Researcher: The target is ribosome-binding factor A from Polyangiaceae.

Target sequence: MSGAVKRSSRVSERLREELSALLRGLNDPRVVGALVTRVEMPDDLQSAKVFVRRELGPGDEKDRRDLIKGLQAASGKLRREAGQALGLRYSPELRFFYDDAQEAVTRVEELLQEIKRDESGKPS

Starting binder sequence: SREELIIRAKALIRIVRDSFDDPALANQAHNEVDSIMMALGLRKEASEVYEIVLNYKSKASFKKGLEKILKKIQ

This is the structural model for those sequences.
């Protein structure tokens, strides 16, 4: 995955823009104030990981799950409309994730390093 | 390598399983393992994890569901 701008990166940015616009047209109360922060796509473009958050900051766990449930309930509509707007031959499957704070990212990496150290110390 | 990614994916699923009461940690570990499983061609397993995390009925079913998936990707 080296070189200049990849097709997946260009499609990801356009998808982020289009999904941002489409989200404003949803009527589901669970998705009120949803913002798309970024989109990641693998090179085969069969799926898209869509990161979202709320404008007014993080809610509790239920609020975060409700946001994702509302977006997943709309995902068929969103994928068709975004794919059509971008002219994609095959619309990617949308997988929504809440965009967590940096602390959680660091915390997961620390736990993975602990697991790696523990396993490297064991005889096979 | 594929084996290192499988080991990492299983560790991440264990973190998700054990983080039921820490939603941000569970969500981040899930995000990372979803990417790894998709890269490994384990789309079915990735979808199963996603369904559990999004639609679980109880803490017990959440943990049991994730343990079942751990056995499938050995």
């Amino acid at each position: 995955m080296s070189g200049a701008v990849k097709r997946s990166s260009r499609v990801s940015e356009r998808l982020r823009e289009e999904l941002s616009a489409l989200l404003r047209g949803l009527n589901d109360p669970r998705v009120v104030g949803a913002l798309v922060t970024r989109v990641e796509m693998p090179d085969d473009l069969q799926s898209a990981k869509v990161f979202v958050r709320r404008e007014l900051g993080p809610g509790d766990e239920k609020d975060r799950r409700d946001l994702i449930k509302g977006l997943q309930a709309a995902s068929g509509k969103l994928r068709r409309e975004a794919g059509q707007a971008l002219g994609l031959r095959y619309s990617p499957e949308l997988r929504f994730f809440y965009d967590d704070a940096q602390e959680a990212v660091t915390r997961v990496e620390e736990l993975l390093q602990e697991i790696k150290r523990d396993e490297s110390g064991k005889p096979s | 390598s594929r084996e290192e990614l499988i080991i990492r994916a299983k560790a991440l699923i264990r973190i998700v399983r054990d983080s039921f009461d820490d939603p941000a940690l569970a969500n981040q570990a899930h995000n990372e393992v979803d990417s790894i499983m998709m890269a490994l061609g384990l789309r079915k397993e990735a979808s199963e994890v996603y369904e559990i995390v999004l639609n679980y009925k109880s803490k017990a079913s959440f943990k049991k569901g994730l343990e079942k998936i751990l056995k499938k990707i050995q």

All structures here are modelled, and the binding outcomes are predicted from them rather than measured.

The first mutant changes the binder's N to I at position 27 and A to Y at 29, both in helix 2. N27 hydrogen-bonds to target D100 and the Y98 backbone, while A29 grazes target V108. What happens?

Modeller: The pair is predicted to weaken binding greatly, and no reliable pose emerges. Isoleucine cannot make those side-chain hydrogen bonds, and tyrosine may crowd the interface.

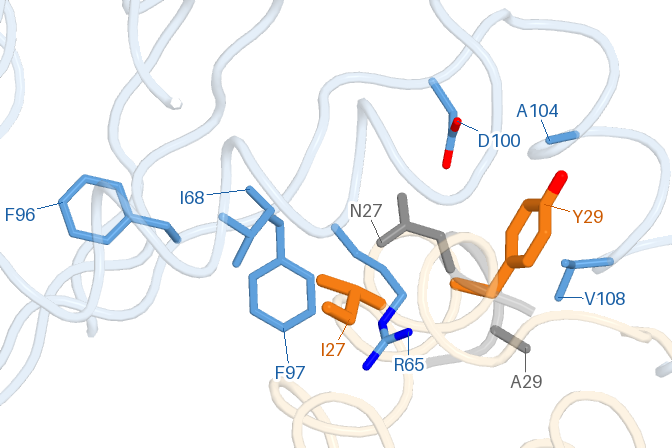
N to I at 27 and A to Y at 29 are overlaid on the earlier pose near target D100 and V108, with old side chains gray, new ones orange and target residues blue. The close-ups each come from a single predicted structure, whose polar contacts are dashed; the text follows the consensus of the predictions, so the two can differ.

Researcher: What about N to H at 27 and A to V at 29, at those same contacts?

Modeller: That is computed to be unfavorable, again with an uncertain pose. Histidine can hydrogen-bond but may not match asparagine's geometry, or position 29 may need to stay small.

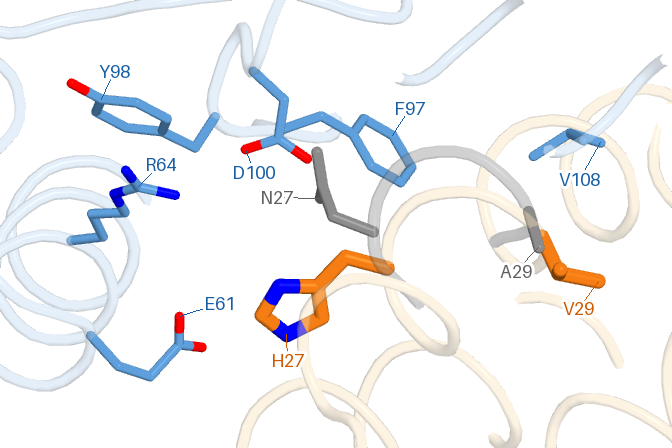
N to H at 27 and A to V at 29 appear with target Y98, D100 and V108.

Researcher: In helix 3, take R to Y at 43 and Y to H at 50. R43 has no lasting contact. Y50 lies against target Q72 and F97, hydrogen-bonding to Q72 and the F96 backbone.

Modeller: Predicted binding is essentially unchanged, so the starting design remains the incumbent. Y43 makes no steady contact. H50 loses the Q72 hydrogen bond but keeps the packing and the F96 bond, suggesting another polar ring can serve here.

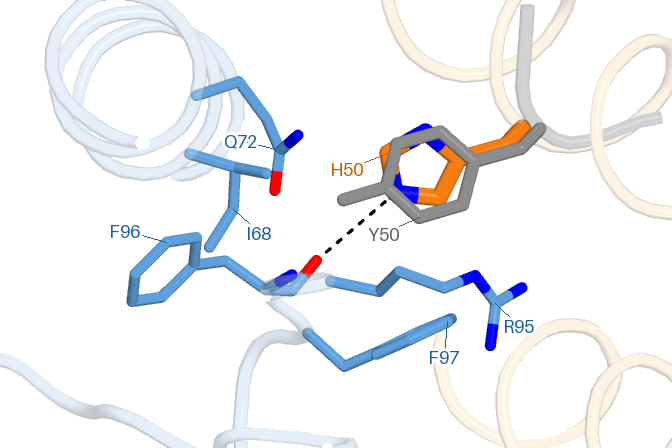
Y to H at 50 is shown beside target Q72, F96 and F97.

Researcher: Next come L to N at 25, N to Y at 31 and E to P at 32. L25 rests on target R107, V108 and L111. N31 hydrogen-bonds to target K49 and touches F51 and F97, while E32 only skims the target.

Modeller: These are computed to be strongly unfavorable, with no dependable pose. Proline could disrupt helix 2, tyrosine may not fit, and asparagine sacrifices hydrophobic contact, so the cause is unresolved.

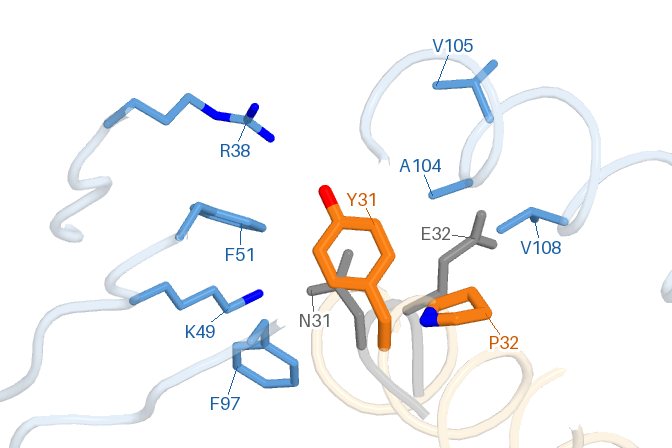
N to Y at 31 and E to P at 32 appear near target K49, F51, F97 and V108.

Researcher: Suppose that contact gets L to V at 25, along with R to K at 43 and K to D at 44, where neither old residue steadily touches the target.

Modeller: The combination is predicted to strengthen binding and becomes the incumbent. V25 keeps only target R107, and binder A29 now settles on target V108, though binder D22 loses its salt bridge to target R107. K43 and D44 make no stable contact. A smaller side chain may let helix 2 sit closer, but no mutation is isolated.

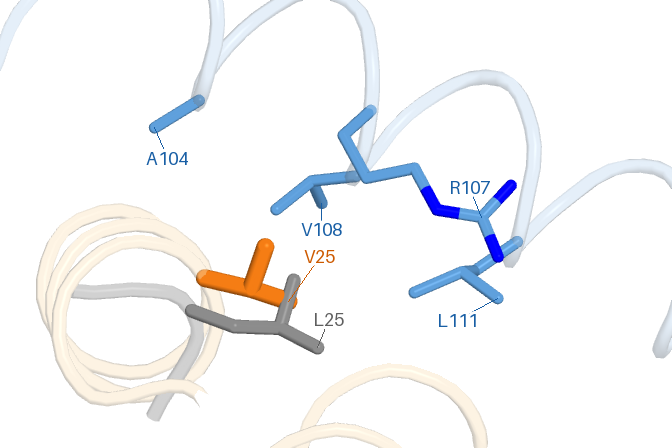
L to V at 25 is drawn with target R107, V108 and L111.

Researcher: How about H to R at 30 and Y to F at 50? Both old residues touch target F97, and Y50 also bonds to Q72 and F96.

Modeller: Binding is predicted to weaken. R30 still meets F97, but F50 contacts only target I68 and Q72. Losing the hydroxyl's hydrogen bonds is a plausible cause, although arginine may contribute.

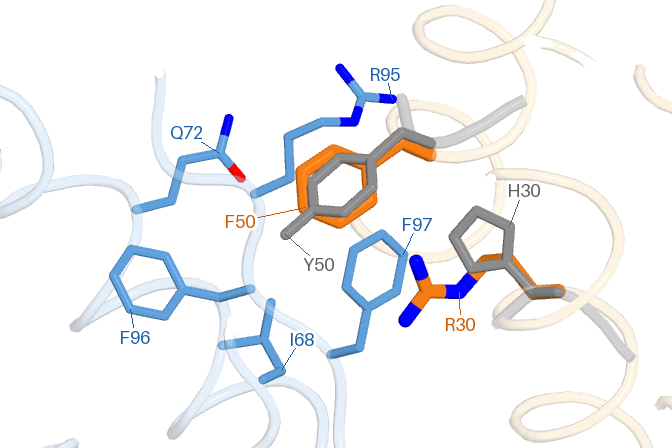
Y to F at 50 and H to R at 30 appear with target Q72, F96 and F97.

Researcher: Consider Q to E at 28 with Y to R at 50. Q28 lies across target A104, V105 and V108, and Y50 has the contacts just described.

Modeller: This is computed to be highly unfavorable, and the pose cannot be trusted. Glutamate would put charge against a hydrophobic patch, while arginine removes the ring beside F97. Either could be costly.

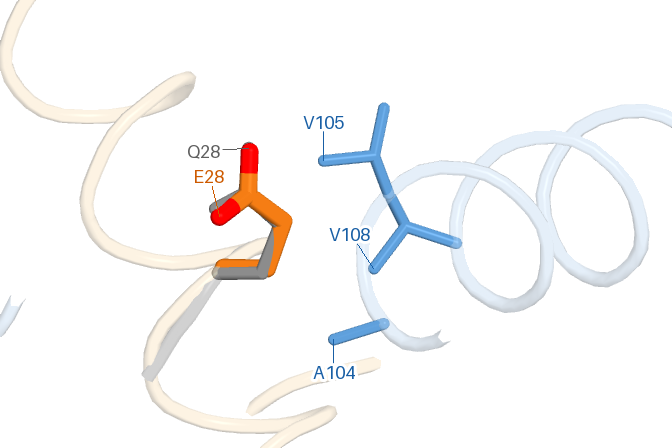
Q to E at 28 is overlaid on the earlier pose by target A104, V105 and V108.

Researcher: What of S to D at 47 and E to A at 67? S47, in helix 3, brushes target R95, and E67, in helix 4, has no steady partner.

Modeller: They are computed to be favorable, and both carry forward. D47 forms a salt bridge with R95, despite the like charge of nearby target E93. Binder K43 now pairs with E93, though close to R95, and binder A24 meets target D100. Complementary charges probably help, but A67, which has no contact, could also matter.

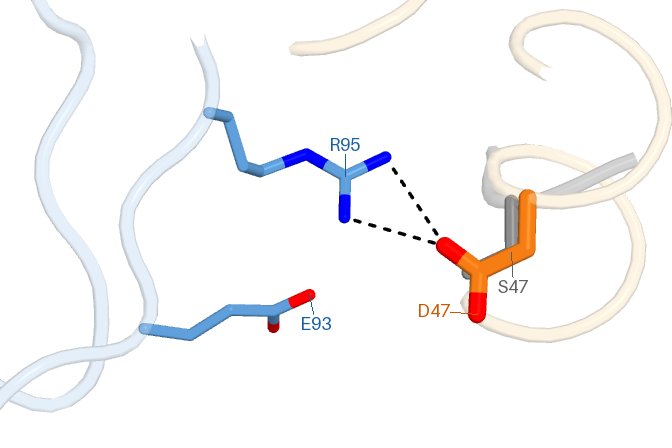
S to D at 47 is shown with target E93 and R95.

Researcher: Now take R to M at 14, in helix 1, and D to E at 47. The old residues form salt bridges with target E119 and R95, respectively.

Modeller: The predicted effect is about neutral, and the incumbent stays. Both bridges go, but M14 leans on target I115 and binder D34 gains a bridge to target K49, which may compensate.

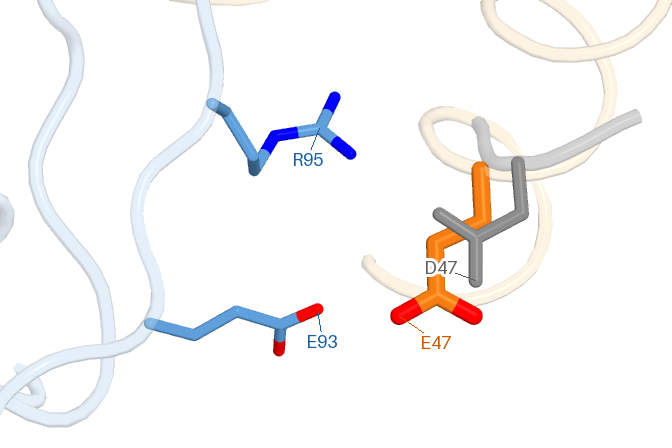
D to E at 47 appears beside target E93 and R95.

Researcher: Another mutant has S to G at 35, L to Y at 54 and Y to K at 56. S35 hydrogen-bonds to target K49. L54 nestles against target I68, K69 and Q72, and both its backbone and the loop residue Y56 bond to target R65.

Modeller: These are predicted to weaken binding sharply. G35 scarcely reaches K49, Y54 retains only I68, and K56 trades R65 for a salt bridge to target E61. The new bridge apparently cannot repay the lost packing and hydrogen bonds.

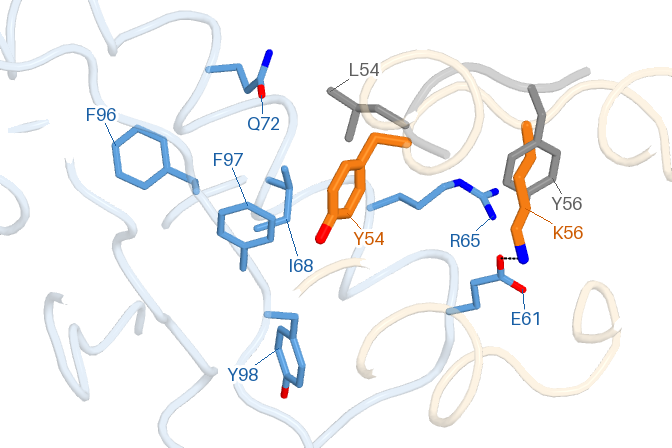
L to Y at 54 and Y to K at 56 are drawn with target E61, R65 and I68.

Researcher: And R to I at 17 with L to M at 42? Neither old residue has a persistent target contact.

Modeller: This pair is predicted to strengthen binding and gives a new incumbent. The new residues have no steady target contact either, so the contacts do not explain the gain.

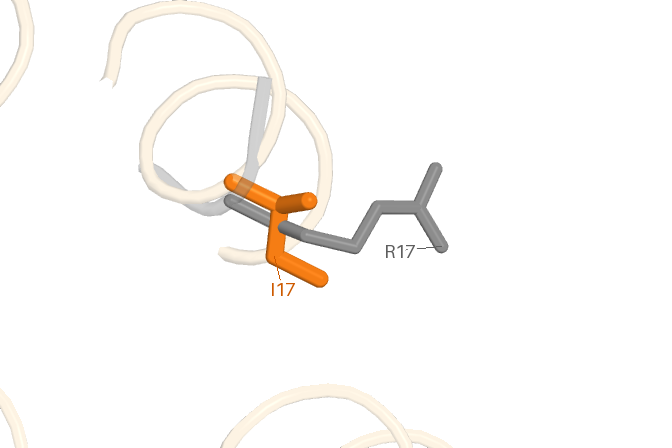
R to I at 17 is shown, with no target residue close enough to draw.

Researcher: What follows from N to Y at 27 and D to S at 47? N27 bonds to target Y98 and D100, and D47 pairs with target R95.

Modeller: The result is computed to be very unfavorable. Y27 touches target R64 instead of making those bonds, and S47 loses the bridge. Every mutant replacing N27 fares worse, suggesting asparagine fits especially well, though it is never changed alone.

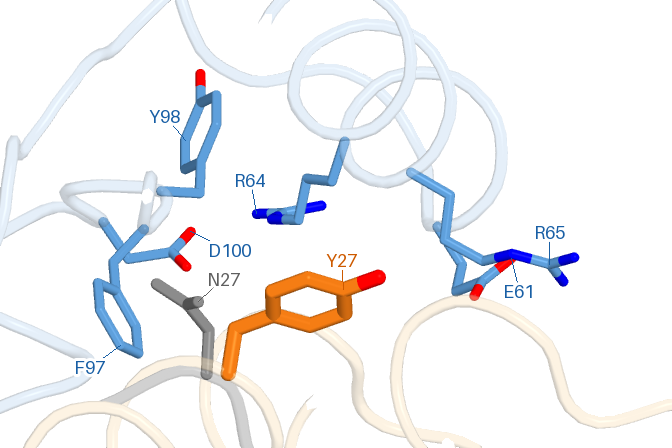
N to Y at 27 appears with target R64, Y98 and D100.

Researcher: Take S to Q at 35 and L to M at 54, where serine bonds to target K49 and leucine meets I68, K69 and Q72.

Modeller: Predicted binding weakens greatly. Q35 hardly reaches the target. M54 packs only against I68, and its backbone bond shifts from target R65 to K69. As with glycine and tyrosine earlier, the replacements seem to fit less well than serine and leucine.

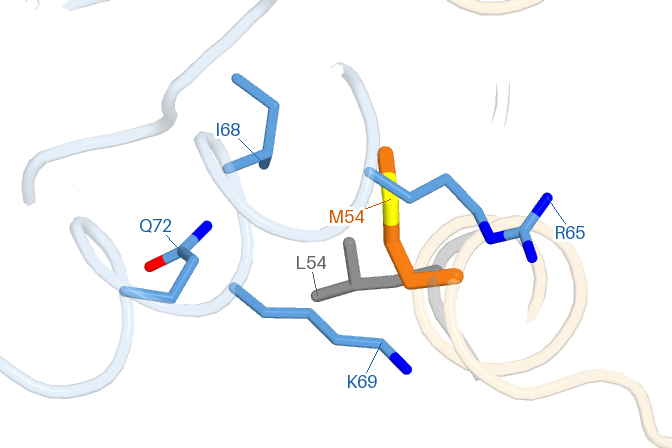
L to M at 54 is shown among target R65, I68, K69 and Q72.

Researcher: What about I to K at 15 and H to K at 30? I15 sits on target L111, L112 and I115, and H30 on target F97.

Modeller: Together they are computed to be strongly unfavorable. K30 pairs with target E61, but K15 loses its contacts, and binder R8, A11 and R14 lose theirs too. Charge facing the hydrophobic patch probably dislodges helix 1.

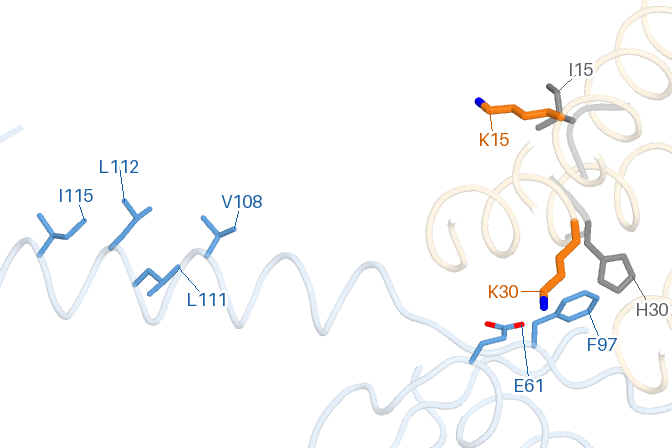
I to K at 15 and H to K at 30 appear with target E61, F97, L111, L112 and I115.

Researcher: Consider R to M at 8 and E to R at 32. R8 forms a salt bridge with target E109, while E32 grazes target K49, V108 and L112.

Modeller: Binding is predicted to weaken. R32 takes over the E109 bridge, M8 just brushes L112, and binder D34 loses its packing on K49. Moving the bridge may leave helix 1 less securely held.

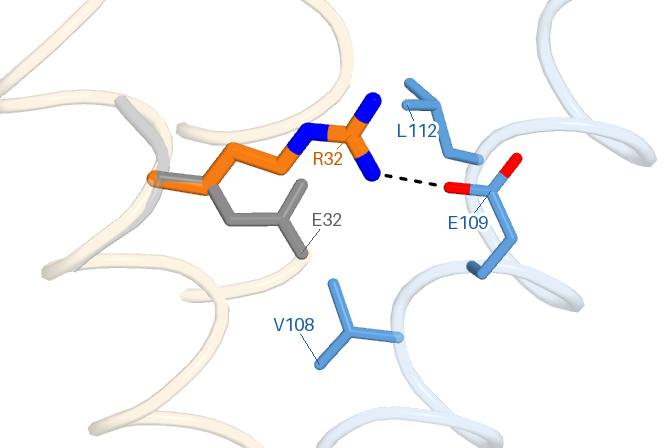
E to R at 32 is drawn with target V108, E109 and L112.

Researcher: Then there are V to L at 25, Y to H at 50 and Y to F at 56. V25 touches target R107, Y50 bonds to target Q72 and F96, and Y56 to target E61 and R65.

Modeller: The set is predicted to weaken binding severely. L25 regains target V108 and L111, but binder A24 and A29 lose their packing. H50 drops the Q72 bond, and F56 touches R65 without hydrogen bonds. H50 appeared in a neutral mutant earlier, so the other mutations, or the combination, may matter more.

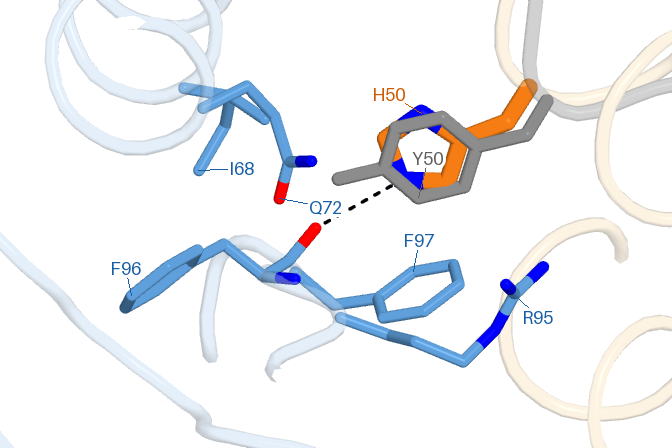
Y to H at 50 appears with target Q72, F96 and F97.

Researcher: Which design is best overall?

Modeller: The incumbent carrying I17, V25, M42, K43, D44, D47 and A67. It is predicted to bind far more strongly than the start, with a confidently modelled interface.

Final binder sequence: SREELIIRAKALIRIVIDSFDDPAVANQAHNEVDSIMMALGMKDEADEVYEIVLNYKSKASFKKGLAKILKKIQ

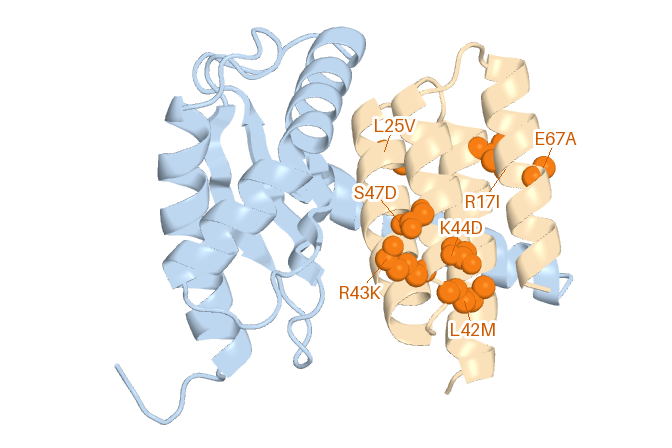
The final complex shows the target in pale blue, the binder in pale orange and the changed side chains as orange spheres.

Researcher: What does this target want from a binder?

Modeller: The predictions favor covering the target's V108, L111, L112 and I115 patch with hydrophobic binder I15, L12 and A11, alongside neutral Q28 and compact V25 and A29. Binder R8 adds a salt bridge to target E109.

Along the target's strands, they favor short polar side chains: binder N27 for target Y98 and D100, and binder N31 and S35 for target K49. Binder D34 and D47 complement target R95, and binder K43 complements E93. Position 50 suits a hydrogen-bonding ring beside target F97, while binder L54 and Y56 fit the target helix bearing R65 and I68.

They disfavor charge against the hydrophobic patch, bulk or proline in the closely fitted part of helix 2, and giving up packing or hydrogen bonds for a new salt bridge. Because the mutations come in groups, these preferences for individual positions remain inferences.